The target is a hemerythrin-like domain-containing protein from Gammaproteobacteria.

Target sequence: MLRKCQPTPLPHLSCYRENNMPTVTWSDEFNINVKEIDEQHQKMLEIVNNLHTAVEENRENEILNDLLIALYHHTQHHFATEEELMKKHDYPGYEQHLHEHKVLLQHLGNLVEGVSSGKNPSFRSDYDVSSDWVLIHIFKSDKDLGLFLNDHGIF

Starting minibinder sequence: MKKLTKKQRRFLVQIIIAFALMIIIPPALPDSPETEKYQRELFRMLRELDSGNFDYDNPKNEEFFNEMMEELRKKLKKQ

Predicted complex (target, then binder):
Amino acid sequence: MLRKCQPTPLPHLSCYRENNMPTVTWSDEFNINVKEIDEQHQKMLEIVNNLHTAVEENRENEILNDLLIALYHHTQHHFATEEELMKKHDYPGYEQHLHEHKVLLQHLGNLVEGVSSGKNPSFRSDYDVSSDWVLIHIFKSDKDLGLFLNDHGIF
Amino acid sequence: MKKLTKKQRRFLVQIIIAFALMIIIPPALPDSPETEKYQRELFRMLRELDSGNFDYDNPKNEEFFNEMMEELRKKLKKQ
């Protein structure tokens, strides 16, 4: 028996295994200082850590699939929140950021479907082939949005 | 047609985890050539998966993933 955690309610991110791979603990450095966005990032991190734990414990595919579907839906909801904020405050980067969200959701959806169905992902993206630079920019786009919103008094 | 082995499914889930972490954490990570390298490699893997060209048996893909996770761990401990 490799589990030494207390029999308290699940899930506890660090309790299931003494020698598990590390999960990521929320840090204030992750904040972009927009409350609704930061709360959604924290919820997404919770799901990610539960996924990590489920993989390390070799849990059933049904449990993995439920967590992957939850991650997809929370990411979709989170992007919708950002899109509403961008429109409400006339964010100049709206069209580019919206495109980035579409590309990210297409990739995530393809991966989740592949795992859930047990088939190799095989999805042709509409995204531009010159896209390495643009895709790297995608991961920085929340920071740019947060800075804009904060500069305009939104927290 | 082609079905994922248990090992391939596990690795695919780990790629999804890395992908989601890159959405959540990049505001905290300094702009650096190393961070850009890992983001670029993740997107190479995503493009190869999307096109059906990803080689699950190439040890460099697993080496990259492990290296990326170790660097992320180090950066998070430096707060």

All structures here are predicted, and every verdict on binding is computed from them rather than measured.

The first mutant is K3N/I16V. Binder Lys3, in a loop, only grazes target Gly118, while Ile16 in helix 1 rests against target Leu68, Leu111 and Val112. Predicted affinity is essentially unchanged, so the starting design remains the running best. Val16 loses Val112 but keeps both leucines, which may be why the shorter side chain is tolerated.

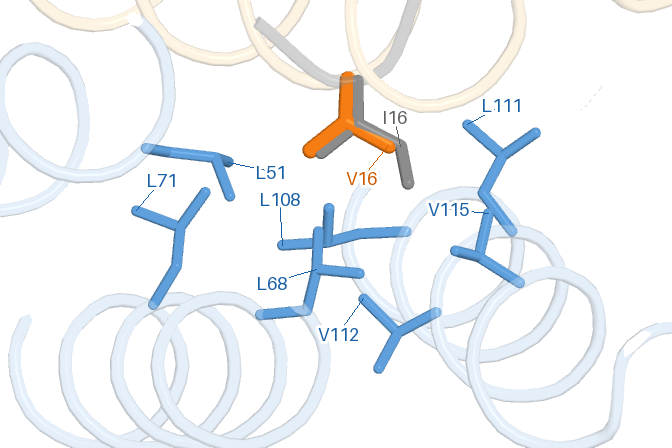
I16V near target Leu68, Leu111 and Val112, with the old side chain in gray, the new one in orange and target residues in blue. Here and below, any dashes link polar atoms that lie close in one sampled model; the discussion ignores those that don't recur across predictions.

In P27S/E36K/S51N, binder Pro27 of helix 1 starts against target Lys143. In helix 2, Glu36 forms a salt bridge with target Lys140, and Ser51 has no steady partner. The calculation has no real preference, and the mutant is set aside. Ser27 hydrogen-bonds to the backbone of target Phe30, while the salt bridge disappears, suggesting that it is dispensable or its loss is offset.

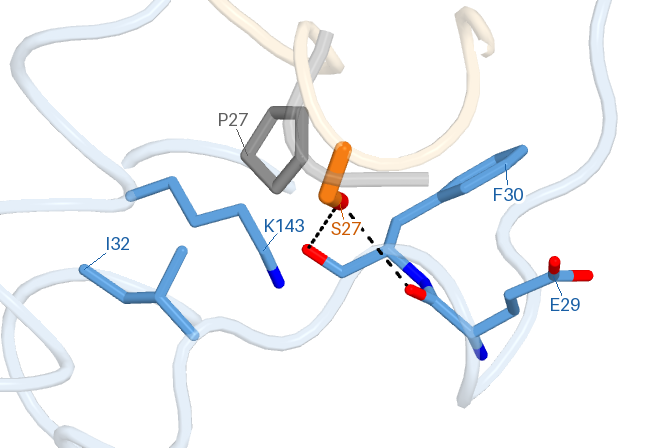
P27S beside target Glu29, Phe30, Ile32 and Lys143.

F43M/N53E/F64M alters binder Phe43, which lies on target Leu135 and Phe139 from helix 2, and two residues without lasting target contacts. The mutant performs about as well as the running best in silico and is not kept. Met43 meets the same partners, so a flexible hydrophobic chain seems able to stand in for the ring.

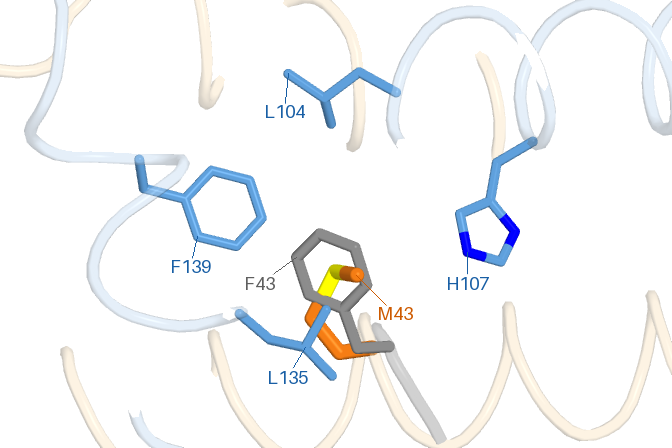
F43M with target Leu104, His107, Leu135 and Phe139.

L49A/Y56F shortens binder Leu49, a helix 2 neighbor of target Pro121, and removes the hydroxyl of loop residue Tyr56, which hydrogen-bonds to target Asn120. The modelled interface holds level, and the running best stands. Ala49 touches target Leu111 instead, and Phe56 merely brushes Asn120. Neither original contact appears essential.

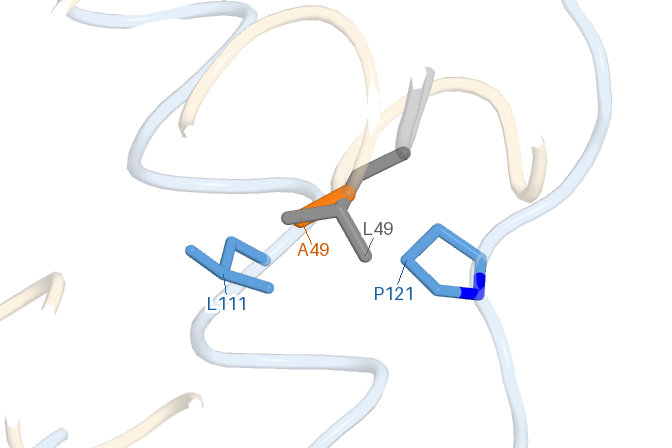
L49A alongside target Leu111 and Pro121.

K6S/L21M changes helix 1, where binder Lys6 hydrogen-bonds to target Asn58 and Leu21 contacts target Val24 and Val48. Predicted affinity stays about the same, and neither replacement is retained. Ser6 loses the hydrogen bond, whereas Met21 keeps both valines and adds target Leu45. The effects may be small or may cancel.

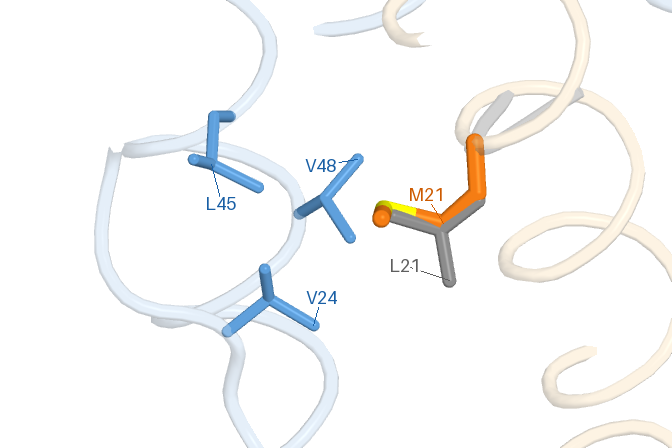
L21M among target Val24, Leu45 and Val48.

E36Q/L76V replaces binder Glu36, the partner of target Lys140, and Leu76, which leans from helix 3 onto target Val24 and Phe30. The calculation rates it level with the running best, which stays. Gln36 trades the salt bridge for contact with target Ile136, and Val76 reaches only Phe30. Again the charge pair seems optional.

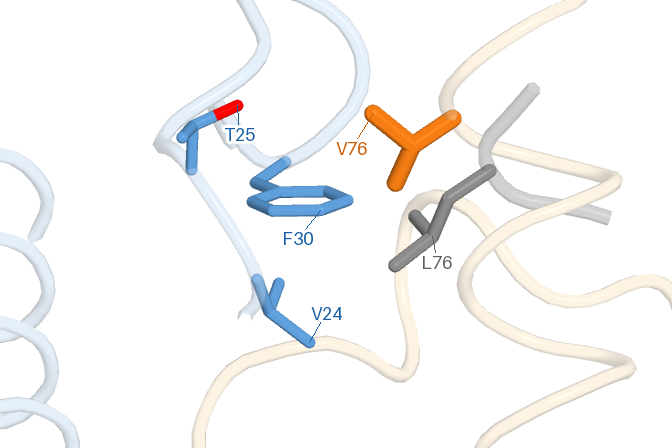
L76V near target Val24, Thr25 and Phe30.

In L49R/D50M/Q79R, binder Leu49 and Asp50 of helix 2 initially touch target Pro121 and Phe123, respectively, and the terminal Gln79 touches target Glu29. Little changes in silico, so the mutant is dropped. Arg49 hydrogen-bonds to target Asn110, Met50 meets Asn110 and Pro121, and Arg79 forms a salt bridge with Glu29. The new polar bonds may only repay the cost of displacing water.

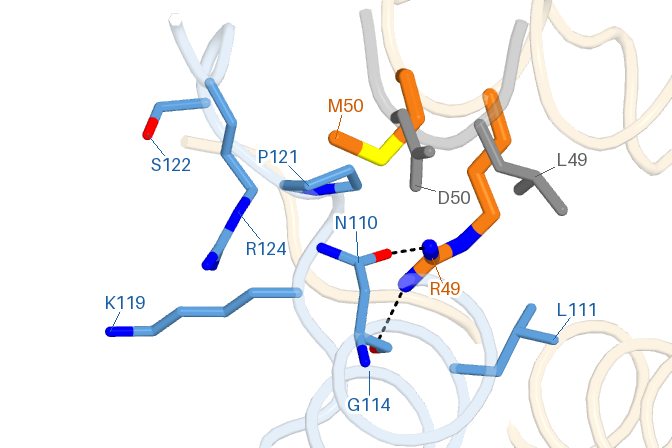
L49R and D50M with target Asn110, Leu111 and Pro121.

R47N/R73F replaces binder Arg47 in helix 2, salt-bridged to target Asp132, and Arg73 in helix 3, which lies against target Pro22. The modelled interface is neither better nor worse, leaving the running best in place. Asn47 makes only glancing contacts, and Phe73 settles on target Val24. This salt bridge, too, looks replaceable.

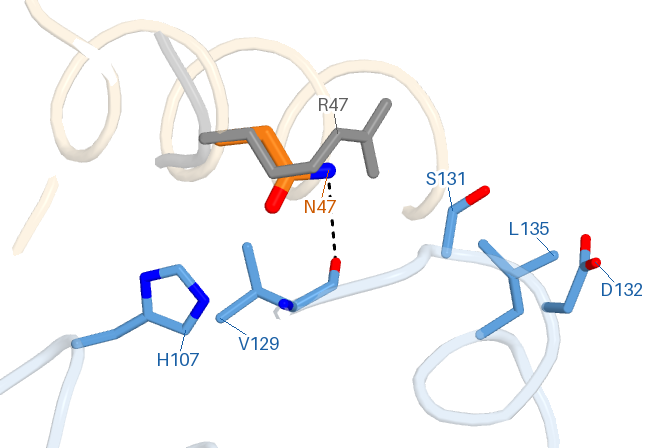
R47N near target His107, Val129, Ser131 and Asp132.

K2N/Q79H alters both ends of the binder, where Lys2 skims target Gly118, Lys119 and Asn120, and Gln79 contacts target Glu29. Predicted affinity is about equal, and the starting design is retained. Asn2 stays as loosely engaged as the lysine, and His79 has no steady partner, implying that the chain ends contribute little.

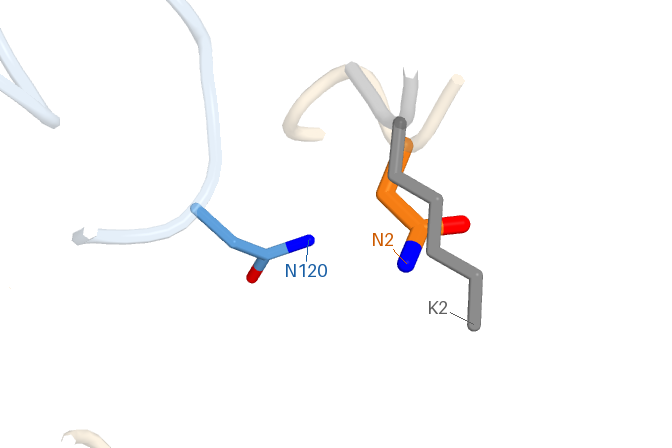
K2N beside target Asn120.

Q14T/D50E changes binder Gln14, a helix 1 residue with no regular target contact, and Asp50, the neighbor of target Phe123. The mutant outperforms the starting design in silico and becomes the running best. Thr14 remains unengaged, while Glu50 hydrogen-bonds to target His107 and still touches Phe123. Its extra methylene plausibly lets it do both at once, although an indirect contribution from Thr14 cannot be excluded.

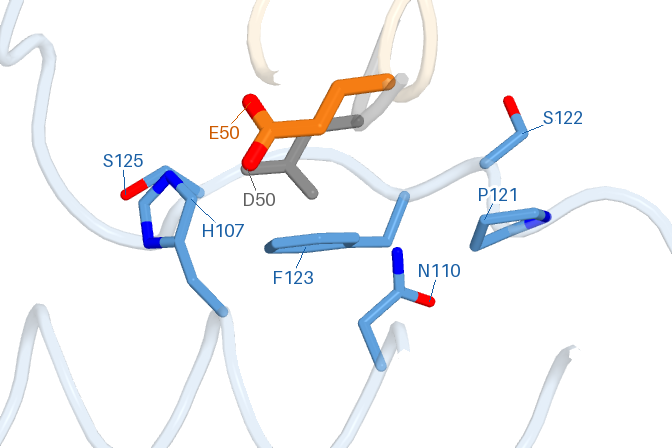
D50E with target His107, Asn110, Pro121 and Phe123.

R9Q/F19L/A20M lies entirely in helix 1. Binder Arg9 contacts target Asn61 and hydrogen-bonds to the backbone of target Val115, Phe19 meets target Leu104 and His107, and Ala20 touches only target Leu71. The modelled interface improves, and all three replacements join the running best. Gln9 hydrogen-bonds to Asn61, Leu19 retains Leu104, and Met20 extends among target Val48, Leu71, Thr75 and Leu108. Methionine probably fills hydrophobic space that alanine leaves empty, but its share of the gain is not isolated.

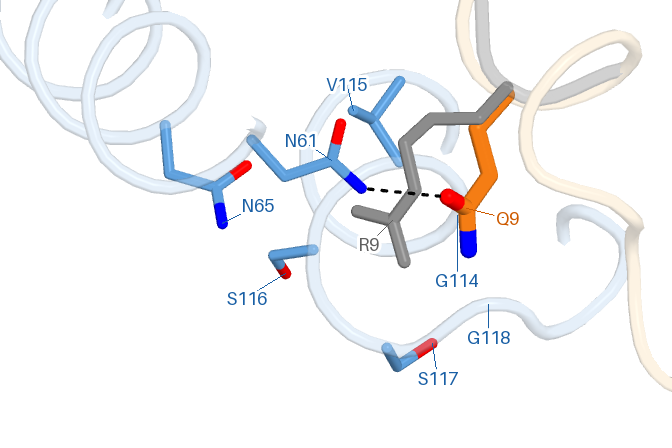
R9Q near target Asn61, Val115 and Gly118.

In S51A/M69L, binder Ser51 has no steady target partner, and Met69 in helix 3 touches target Met21. The calculation disfavors the pair, which is discarded. Ala51 is likewise unengaged and Leu69 still touches the same methionine, so the contacts do not explain the decline.

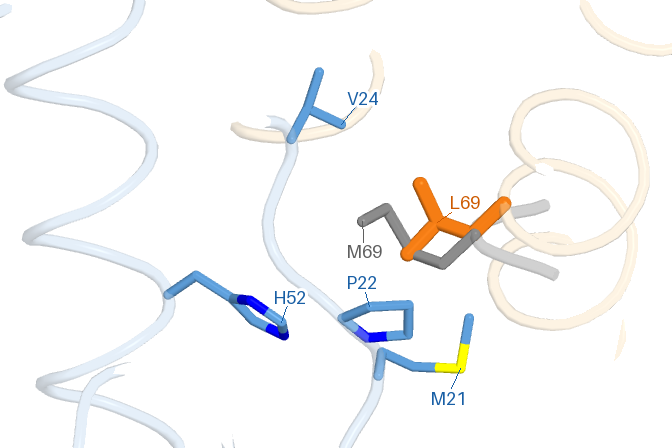
M69L with target Met21, Pro22, Val24 and His52.

M20E/I25R/A28D introduces charges along helix 1. Binder Met20 sits among target Val48, Leu71, Thr75 and Leu108, Ile25 against target Val24 and Phe30, and Ala28 against target Glu29 and Phe30. Predicted affinity is lower, and the running best is unchanged. Glu20 hydrogen-bonds to Thr75 but loses Leu108. Arg25 and Asp28 both leave Phe30, for a hydrogen bond to the backbone of target Phe139 and a salt bridge with target Lys143, respectively. These bonds probably cannot repay the lost nonpolar packing and the cost of placing a charge in hydrophobic surroundings.

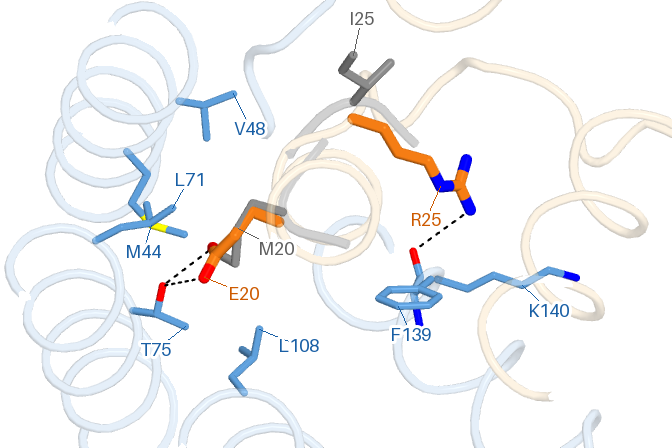
M20E and I25R with target Val48, Leu71, Thr75, Leu108 and Phe139.

I25V/F43M/M69L touches all three binder helices. Ile25 contacts target Val24 and Phe30, Phe43 covers target Leu135, Ile136 and Phe139, and Met69 meets target Met21. The mutant roughly ties in silico and is not adopted. Val25 keeps Phe30, Met43 keeps the ring's partners, and Leu69 moves to target Thr23. M69L is thus tolerated in this company, which cautions against blaming it alone for the earlier decline.

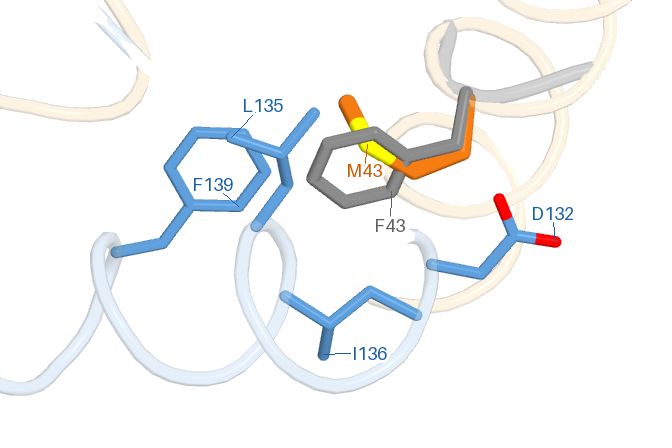
F43M beside target Asp132, Leu135, Ile136 and Phe139.

In L4Y/V13W/I24L, binder Leu4 begins along the target loop from Gly118 to Asn120, joined to Gly118 by a backbone hydrogen bond. In helix 1, Val13 nestles among target Leu51, Val55 and Val115, and Ile24 meets target Met44 and Leu45. The modelled interface deteriorates sharply, and the mutant is rejected. The binder shifts on the target: Tyr4 loses the loop, and Trp13 exchanges Val115 for target Leu64 and Leu68, while Leu24 keeps its partners and adds target His41. Tryptophan may be too bulky for the valine's site, though Tyr4 could also drive the displacement.

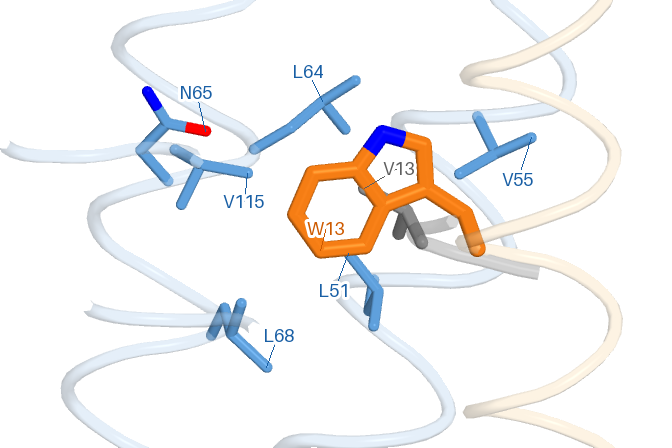
V13W among target Leu51, Val55, Leu64, Leu68 and Val115.

I23M/P26G changes the far end of helix 1, where binder Ile23 contacts target Leu104 and Phe139, and Pro26 also rests on Phe139. The calculation favors this mutant, making it the running best. Met23 reaches target Met44 and Phe79 while keeping Leu104, and the backbones of binder Gly26 and Leu29 hydrogen-bond to target Lys140. Unbranched methionine may reach further into the hydrophobic surface, and removing proline may let the backbone adjust, but the two effects cannot be separated.

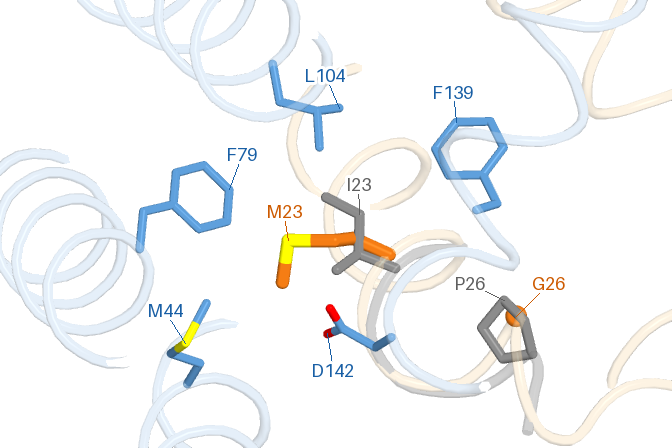
I23M and P26G with target Met44, Phe79, Leu104 and Phe139.

L19Q/F43M replaces binder Leu19, now against target Leu104 and Phe139, and Phe43, now against target Leu135, Ile138 and Phe139. Predicted affinity is far lower, so neither replacement is carried forward. Gln19 makes only faint contacts, Met43 touches target Leu135 and Ile136, and neither holds Phe139. Because F43M is tolerated in two earlier mutants, the polar amide at position 19 is the likelier cause, although the replacements may compound each other.

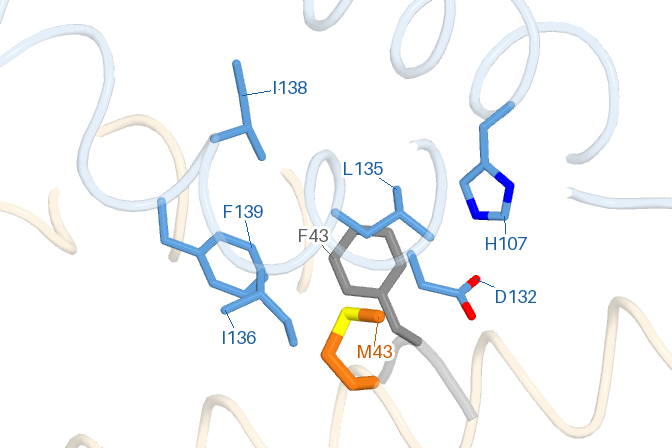
F43M near target Leu135, Ile136, Ile138 and Phe139.

L46V/E50D shortens two side chains in helix 2. Binder Leu46 spans target His107 and Leu111, while Glu50 hydrogen-bonds to His107 and touches target Phe123. The mutant underperforms in silico and is not kept. Val46 loses Leu111, and Asp50 retains the hydrogen bond but loses Phe123. Reduced reach at either position could account for the result, and the bond to His107 alone appears insufficient.

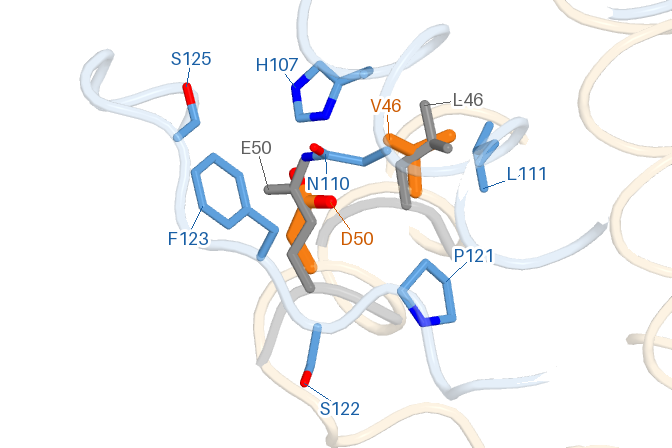
L46V and E50D with target His107, Leu111 and Phe123.

The overall best design carries R9Q/Q14T/F19L/A20M/I23M/P26G/D50E. It far outperforms the starting design in silico, and its interface is predicted with confidence.

Final sequence: MKKLTKKQQRFLVTIIIALMLMMIIGPALPDSPETEKYQRELFRMLRELESGNFDYDNPKNEEFFNEMMEELRKKLKKQ

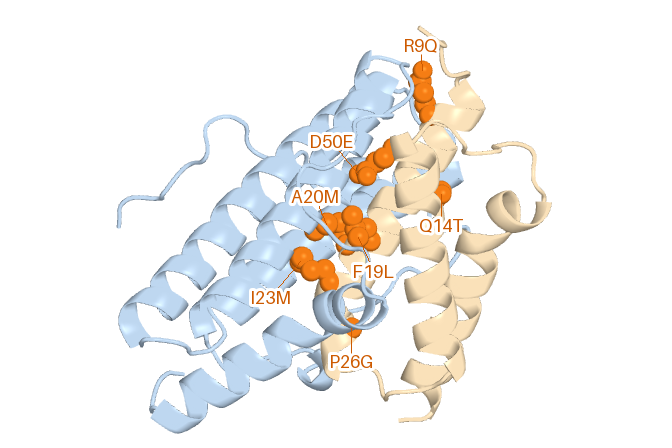
The whole final complex, with the target in pale blue, the binder in pale orange and side chains that differ from the start as orange spheres.

The predictions favor a binder whose helix 1 lays a continuous hydrophobic surface on the target, through positions 12, 13, 16, 17, 19, 20, 23 and 24. Long, flexible methionines suit position 20, near target Val48, Leu71 and Leu108, and position 23, near target Met44, Phe79 and Leu104. Compact valine suits position 13, leucine suits 19, and nonpolar residues at 25 and 28 cover target Phe30. Helix 2 adds a large hydrophobic residue at 43, leucine at 46, and a glutamate at 50 that spans target His107 and Phe123. At the edges, the favored design makes backbone hydrogen bonds from binder Leu4 to target Gly118 and from binder Gly26 to target Lys140.

Because the replacements come in groups, these preferences are inferences. The calculation disfavors mutants that put polar or charged groups into the hydrophobic face, add bulky aromatics at positions 4 and 13, or shorten positions 46 and 50 together, and it responds little when peripheral salt bridges come and go.